The target was the UPF0301 protein YM304_20770 from Ilumatobacteraceae.

Target sequence: MFGTSVQTKGRLLVATPPLEDPHFDRTVVYVLEHHEDGAIGVVLNRPTIESLDEPLDRWIDLQSVPSSVFGGGPVETTALIALATTKEPLSDDHEHLSPISGEIVSADLSADPAIVAASVDAVRIFRGYAGWGAGQLDGEIAAGAWLVLDAEAGDVFSDDPEDLWHAVLRRQPGRLSWLALAPDDLSLN

Starting minibinder sequence: MLSFLVLVRSKEGESYYLDGDELALLKRNGPEMTPEEEEEFIKELVRKRSRATAEELREERRGRRR

The predicted pose of the binder on its target:
């Protein structure tokens, strides 16, 4: 009965403003994995001032704008996850690019970036991630804390992350688009 | 110390993020496993990570609430 999980891998979790904390940030999370033992995702709209240093300085030129490291979440802040888009469908399996959903792939940061450079259009690197234990994400979705929405590559590699929450909601049909119109100062009043 | 999470496909076709230590354990033990055994092995690695993650989040929330 409760073994049916919402299919969230490769989709967005969009924080709802009216349920939890009237001061809570408006995060958009891209889900990387979601199975019975837990889930992980990365927050898409929290760029940092951090630049890449050794050994990752060679990845700098592949990053999409804004080219900073993004804060992917509070868990394991020494862990890095790289996402990318492919320019064209891969003709062969790439040792260092692994599909997630659609044109979005995981990139292996341990590789020499020159190996992937011809294959990718955009790269974004996240420090830390959002994590959920067994059943936790399913429960939070059922409680209405997150909207589960389809992702576009432009969401994951947004050049305007501060507007992303609004942009995703604004394109939704019906009442969901109204959430994007709520003023920050008047939320919940 | 930095770690890189790498996406891995199981023999059953499911995808998981593993860190370098987890990947090394999978490479060492995986060749002798059936697809079903490998799937359970990977789930246990992920389950251990998920438990540690939940504890870190609870401690962070406790500190922030105070």
């Amino acid at each position: 009965m409760f073994g049916t999980s919402v299919q969230t891998k490769g989709r967005l979790l969009v924080a709802t403003p009216p349920l939890e904390d009237p001061h809570f940030d408006r995060t958009v999370v891209y889900v990387l994995e979601h199975h019975e033992d837990g889930a992980i995702g990365v927050v898409l709209n929290r760029p940092t001032i951090e630049s890449l240093d050794e050994p990752l300085d060679r990845w700098i030129d592949l990053q999409s704008v804004p080219s900073s490291v993004f804060g992917g979440g509070p868990v394991e802040t020494t862990a890095l996850i790289a996402l990318a888009t492919t320019k064209e469908p891969l003709s062969d399996d790439h040792e260092h690019l692994s599909p997630i959903s659609g044109e979005i792939v995981s990139a292996d940061l341990s590789a020499d970036p020159a190996i992937v450079a011809a294959s990718v259009d955009a790269v974004r690197i996240f420090r830390g991630y959002a994590g959920w234990g067994a059943g936790q994400l399913d429960g939070e979705i059922a409680a209405g804390a997150w909207l589960v929405l389809d992702a576009e590559a432009g969401d994951v590699f947004s050049d305007d992350p501060e507007d992303l929450w609004h942009a995703v909601l604004r394109r939704q049909p019906g009442r969901l688009s109204w959430l994007a119109l709520a003023p920050d100062d008047l939320s919940l009043n | 110390m930095l770690s890189f999470l790498v996406l891995v496909r199981s023999k059953e076709g499911e995808s998981y993020y593993l860190d370098g230590d987890e990947l090394a354990l999978l490479k060492r033990n995986g060749p002798e496993m059936t697809p079903e055994e490998e799937e359970e092995f990977i789930k246990e690695l992920v389950r251990k990570r998920s438990r540690a993650t939940a504890e870190e989040l609870r401690e962070e929330r406790r500190g922030r609430r105070r």

All structures and binding effects described here were predicted by computation, and none was measured.

The first design had arginine in place of binder Glu39, and computed binding was essentially unchanged. Although the pose shifted, neither side chain at this site on the second helix kept a lasting contact with the target. The starting design remained the incumbent.

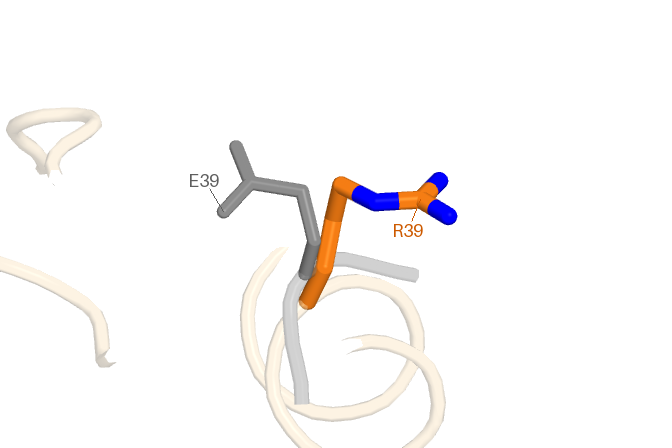
Arginine (new, orange) in place of binder Glu39 (old, gray), with no target residue, otherwise blue, near enough to be drawn. Throughout, dashed lines are the polar contacts of just the one model drawn; the description keeps to bonds found in a majority of the models.

Aspartate in place of Phe4, with methionine in place of Leu57, gave a poorer predicted binder. In the incumbent, Phe4 on the first strand lay against target Leu56, Leu80, Leu109 and Ser110, while Leu57 on the second helix met target Pro74 and Val75. The variant could not be placed reliably. A carboxylate would plausibly suit the leucine-rich patch badly, but the two replacements were not separated.

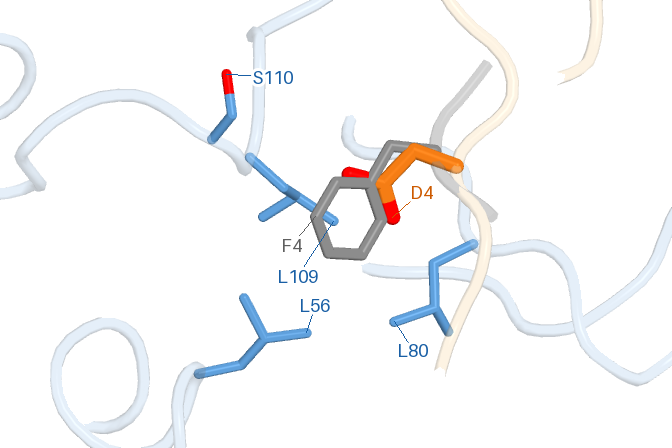
Aspartate in place of binder Phe4, with target Leu56, Leu80, Leu109 and Ser110.

With threonine in place of Tyr16, computed binding went down. This second-strand tyrosine had only grazed target Glu33 and His35, and the variant's pose was uncertain. Such light contacts did not explain the loss.

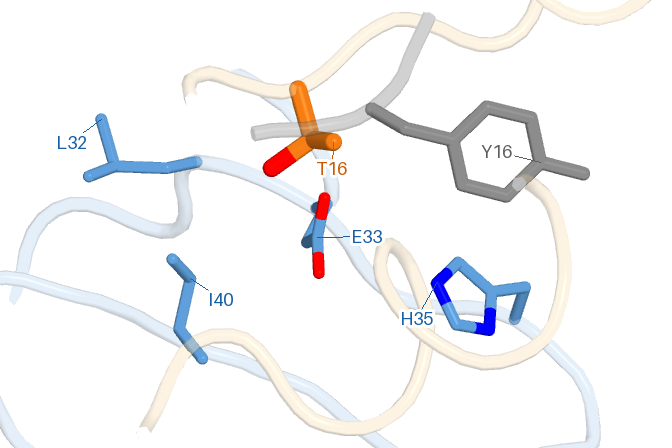
Threonine in place of binder Tyr16, overlaid on the earlier pose, with target Leu32, Glu33, His35 and Ile40.

The calculation disfavored a design with leucine in place of both Ser3 and Glu56. Binder Ser3 had formed backbone-to-backbone hydrogen bonds with target Thr78 and Leu80, whereas Glu56, on the binder's second helix, had no consistent partner. Leucine can make the same backbone bonds, and without a dependable pose the cause stayed unclear.

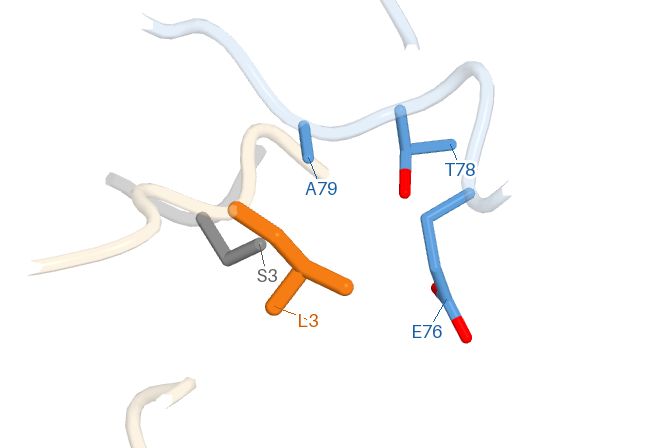
Leucine in place of binder Ser3, with target Glu76, Thr78 and Ala79.

Isoleucine in place of Leu7 was expected to hurt. The first-strand leucine had rested against target Ser98 and Ser106, and the variant had no well-defined position on the target. Because the two side chains are the same size, the result suggested a sensitivity to shape, perhaps to branching next to the backbone.

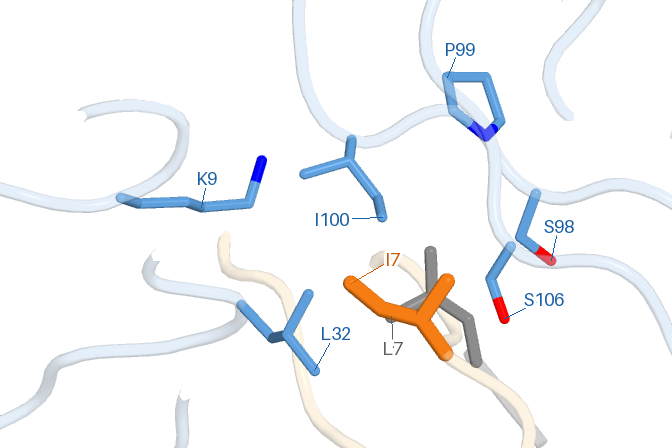
Isoleucine in place of binder Leu7, with target residues including Leu32, Ser98, Ile100 and Ser106.

A design with tyrosine in place of Leu5 and phenylalanine in place of Glu56 was predicted to bind worse. Binder Leu5 had paired its backbone with target Leu80 and set its side chain against target Ile81 and Tyr129. No trustworthy pose emerged. Tyrosine may have been too bulky for this first-strand site, although the phenylalanine could also have contributed.

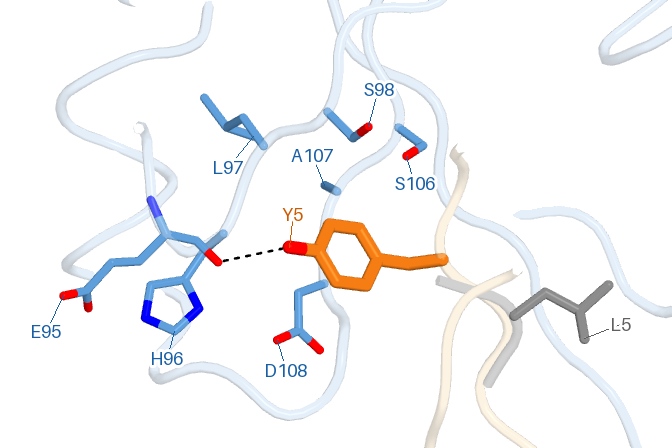
Tyrosine in place of binder Leu5, with target residues including His96, Ser98, Ser106 and Asp108.

With leucine in place of Tyr17, computed binding went up sharply. The second-strand tyrosine had contacted target Leu32, Ile81 and Ser106, with a hydrogen bond to the serine. In a shifted pose, leucine instead met target Ile40, Ile81 and Tyr129. Binder Leu7 gave up its packing against target Ser98 but gained contact with Leu32 and a backbone hydrogen bond to Ser106, and binder Glu14 reached target His35. A smaller, nonpolar side chain apparently fitted this hydrophobic surface better and let the neighboring strand settle. This design became the incumbent.

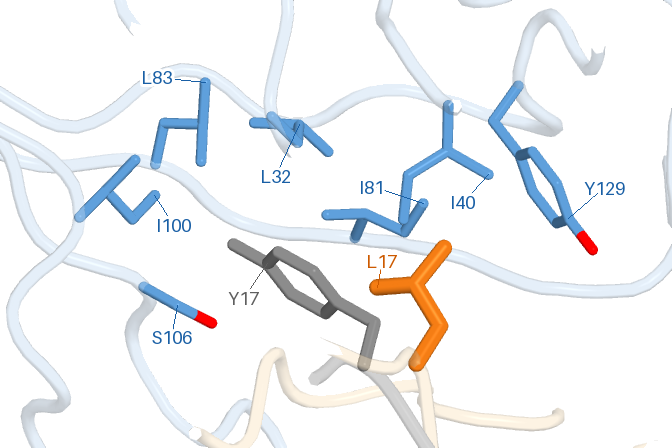
Leucine in place of binder Tyr17, with target residues including Leu32, Ile40, Ile81, Ser106 and Tyr129.

Arginine in place of Ser50 gave a better predicted binder. Serine at this second-helix site had made no persistent contact, whereas arginine lay along target Glu76. Its length and positive charge probably suited that acidic loop residue. The replacement was carried forward with Leu17.

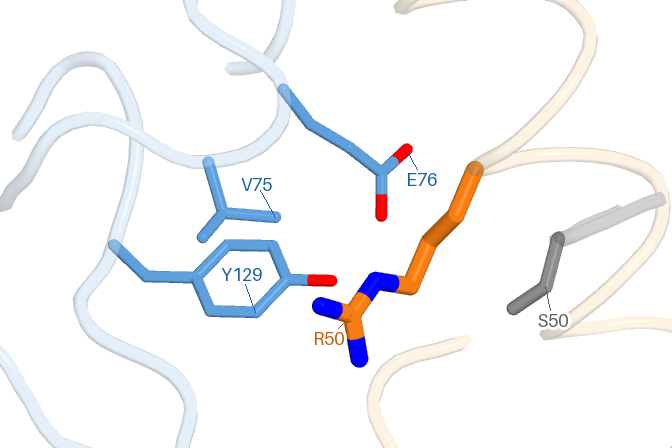
Arginine in place of binder Ser50, with target Val75, Glu76 and Tyr129.

Methionine in place of Arg49, together with proline in place of Leu57, was strongly disfavored by the calculation. In the incumbent, Arg49 formed a salt bridge with target Glu76, and Leu57 touched target Thr78. Neither new residue held a contact. The pose moved, and binder Glu14, Lys43 and Arg50 lost their respective contacts with target His35, Asp37 and Glu76, while binder Lys27 gained a hydrogen bond to the backbone of target Glu95. The missing charge, distortion of the helix by proline, or both could have been responsible.

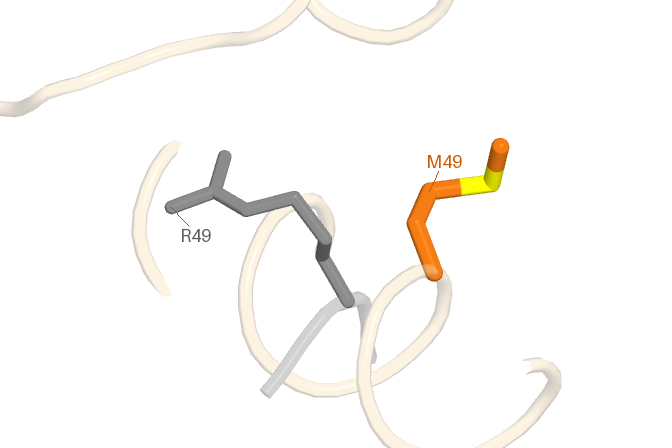
Methionine in place of binder Arg49, with the old binder overlaid on the new pose and no target residue close enough to draw.

Glycine in place of Phe4 sent computed binding down. The ring had engaged target Leu56, Leu80, Leu109 and Ser110, but glycine only brushed Leu80. This single replacement supported the idea that the patch needed a sizable hydrophobic partner, though glycine may also have loosened the strand.

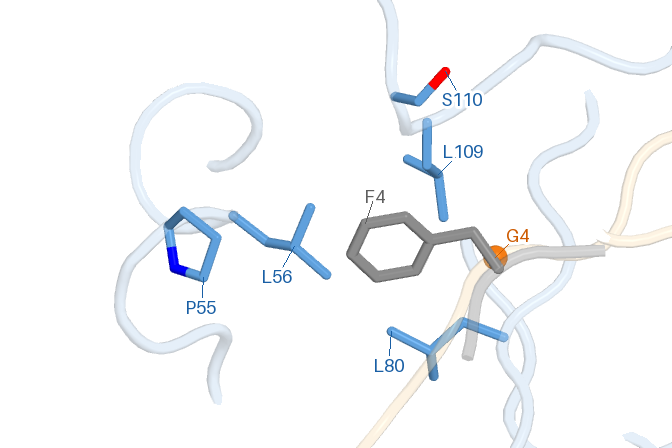
Glycine in place of binder Phe4, with target Pro55, Leu56, Leu80, Leu109 and Ser110.

The design with alanine in place of Leu7 was predicted to bind far worse. Alanine kept the backbone hydrogen bonds to target Ser98 and Ser106 and the contact with Ile100, but no longer reached Leu32. As the pose shifted, binder Glu14 left target His35, and binder Ser15 lost its hydrogen bonds to target Glu33. New polar contacts with target Glu33 and Glu36 evidently did not compensate. Leucine's bulk may therefore have helped to position both strands.

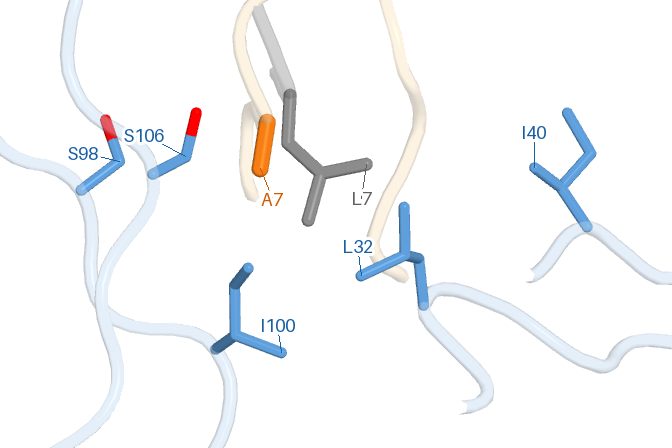
Alanine in place of binder Leu7, with target Leu32, Ile40, Ser98, Ile100 and Ser106.

Alanine in place of Leu5 produced a much poorer predicted binder. The incumbent's leucine sat among target Ala79, Ile81 and Tyr129, and the variant could not be positioned with confidence. Alanine could in principle keep the backbone bond to target Leu80, so lost hydrophobic packing was the likelier cause.

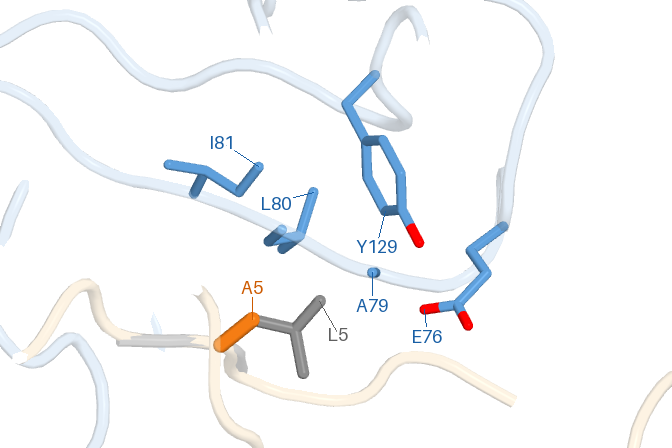
Alanine in place of binder Leu5, with target Glu76, Ala79, Leu80, Ile81 and Tyr129.

Isoleucine in place of Ser3, combined with threonine in place of Leu57, left computed binding about level. Isoleucine preserved the backbone pairing with target Thr78 and Leu80 and added contact with Ala79, while threonine lost the leucine's contact with target Thr78. The effects may have cancelled, or both may have been small. The incumbent was retained.

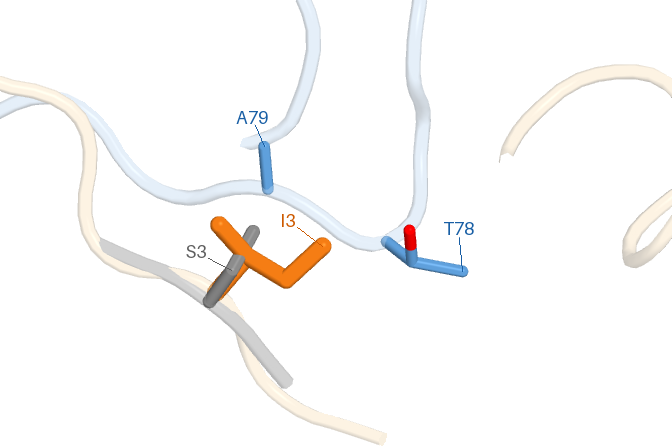
Isoleucine in place of binder Ser3, with target Thr78 and Ala79.

Glutamine in place of Glu14, together with arginine in place of Glu39, was favored by the calculation. On the second strand, glutamine leaned on target His35 as glutamate had, and the arginine made only a glancing contact with target Asp37. These contacts explained little, but less negative charge near target Glu33 and Asp37 may have helped. Arg39 alone had been neutral in the starting design, and Gln14 was never tested alone, so neither could be credited individually. Both entered the incumbent.

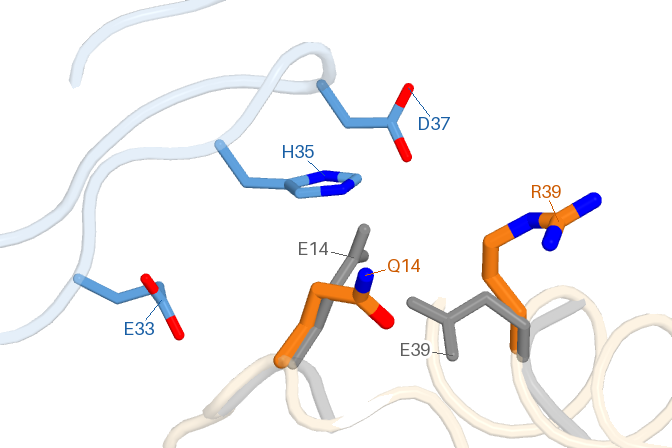
Glutamine in place of binder Glu14 and arginine in place of binder Glu39, with target Glu33, His35 and Asp37.

Tyrosine in place of Phe4 and tryptophan in place of Leu7 were together expected to hurt greatly. Tyrosine kept the same partners as phenylalanine. Tryptophan spread across target Leu32, Ser98, Ile100 and Ser106, but the backbone hydrogen bonds to both serines disappeared. Binder Ser15 also lost its hydrogen bond to target Lys9 and its packing against Glu33, although binder Leu2 and Leu5 gained contacts. The pattern suggested crowding by tryptophan, without excluding a cost from the tyrosine hydroxyl.

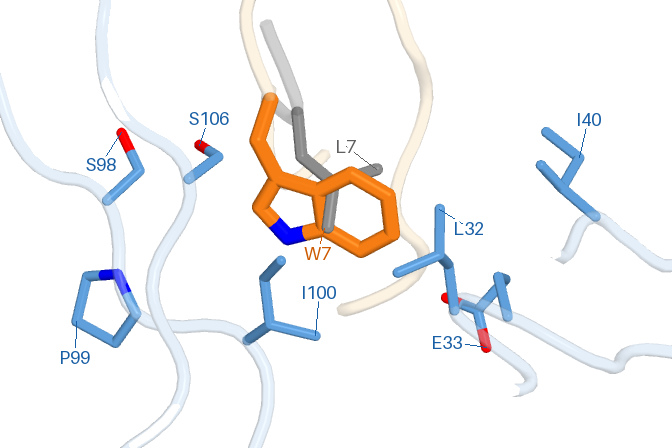
Tryptophan in place of binder Leu7, with target residues including Leu32, Ser98, Ile100 and Ser106.

With tyrosine in place of Leu17, a return to the starting residue, computed binding went down steeply. Tyrosine still touched target Ile40 and Ile81 but exchanged Tyr129 for Leu32. Binder Leu7 lost its backbone hydrogen bonds to target Ser98 and Ser106, and added packing by binder Leu2, Leu5 and Leu7 did not make up the difference. As in the earlier comparison, the larger ring seemed to keep the adjacent strand from seating fully.

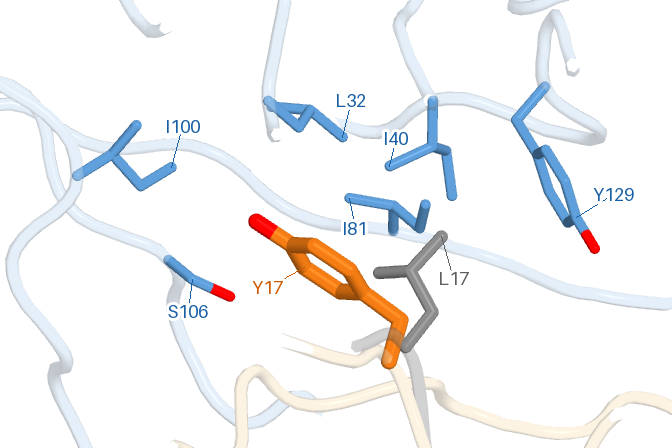
Tyrosine in place of binder Leu17, with target Leu32, Ile40, Ile81, Ile100, Ser106 and Tyr129.

The best design overall differed from the start by Gln14, Leu17, Arg39 and Arg50. It was predicted to bind far better than the start, through a confidently modelled interface.

Final sequence: MLSFLVLVRSKEGQSYLLDGDELALLKRNGPEMTPEEEREFIKELVRKRRRATAEELREERRGRRR

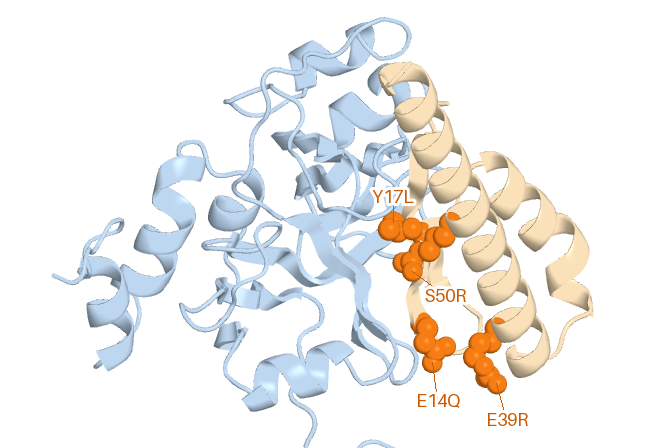
The whole final complex, with the target in pale blue, the binder in pale orange and the side chains that differ from the start as orange spheres.

Taken together, the predictions favored a binder whose first strand made backbone hydrogen bonds to target Thr78, Leu80, Ser98 and Ser106, supported by closely fitting hydrophobic side chains. These were Phe4 on the target's leucine-rich patch, Leu5 against target Ala79 and Tyr129, Leu7 beside target Ile100, and second-strand Leu17 on target Ile40, Ile81 and Tyr129. Around this core, the preferred design placed neutral polar Gln14 and Ser15 by target His35 and Glu33, and long basic side chains by the acidic loops, with Lys43 at target Asp37 and Arg49 and Arg50 at target Glu76. The calculation disfavored stripping back the side chains at binder positions 4, 5 and 7, and also isoleucine at 7, threonine at 16 and tyrosine at 17. On the weaker evidence of paired replacements, it argued against aspartate at 4, large aromatics at 5 or 7, and losing Arg49 while putting proline in the second helix.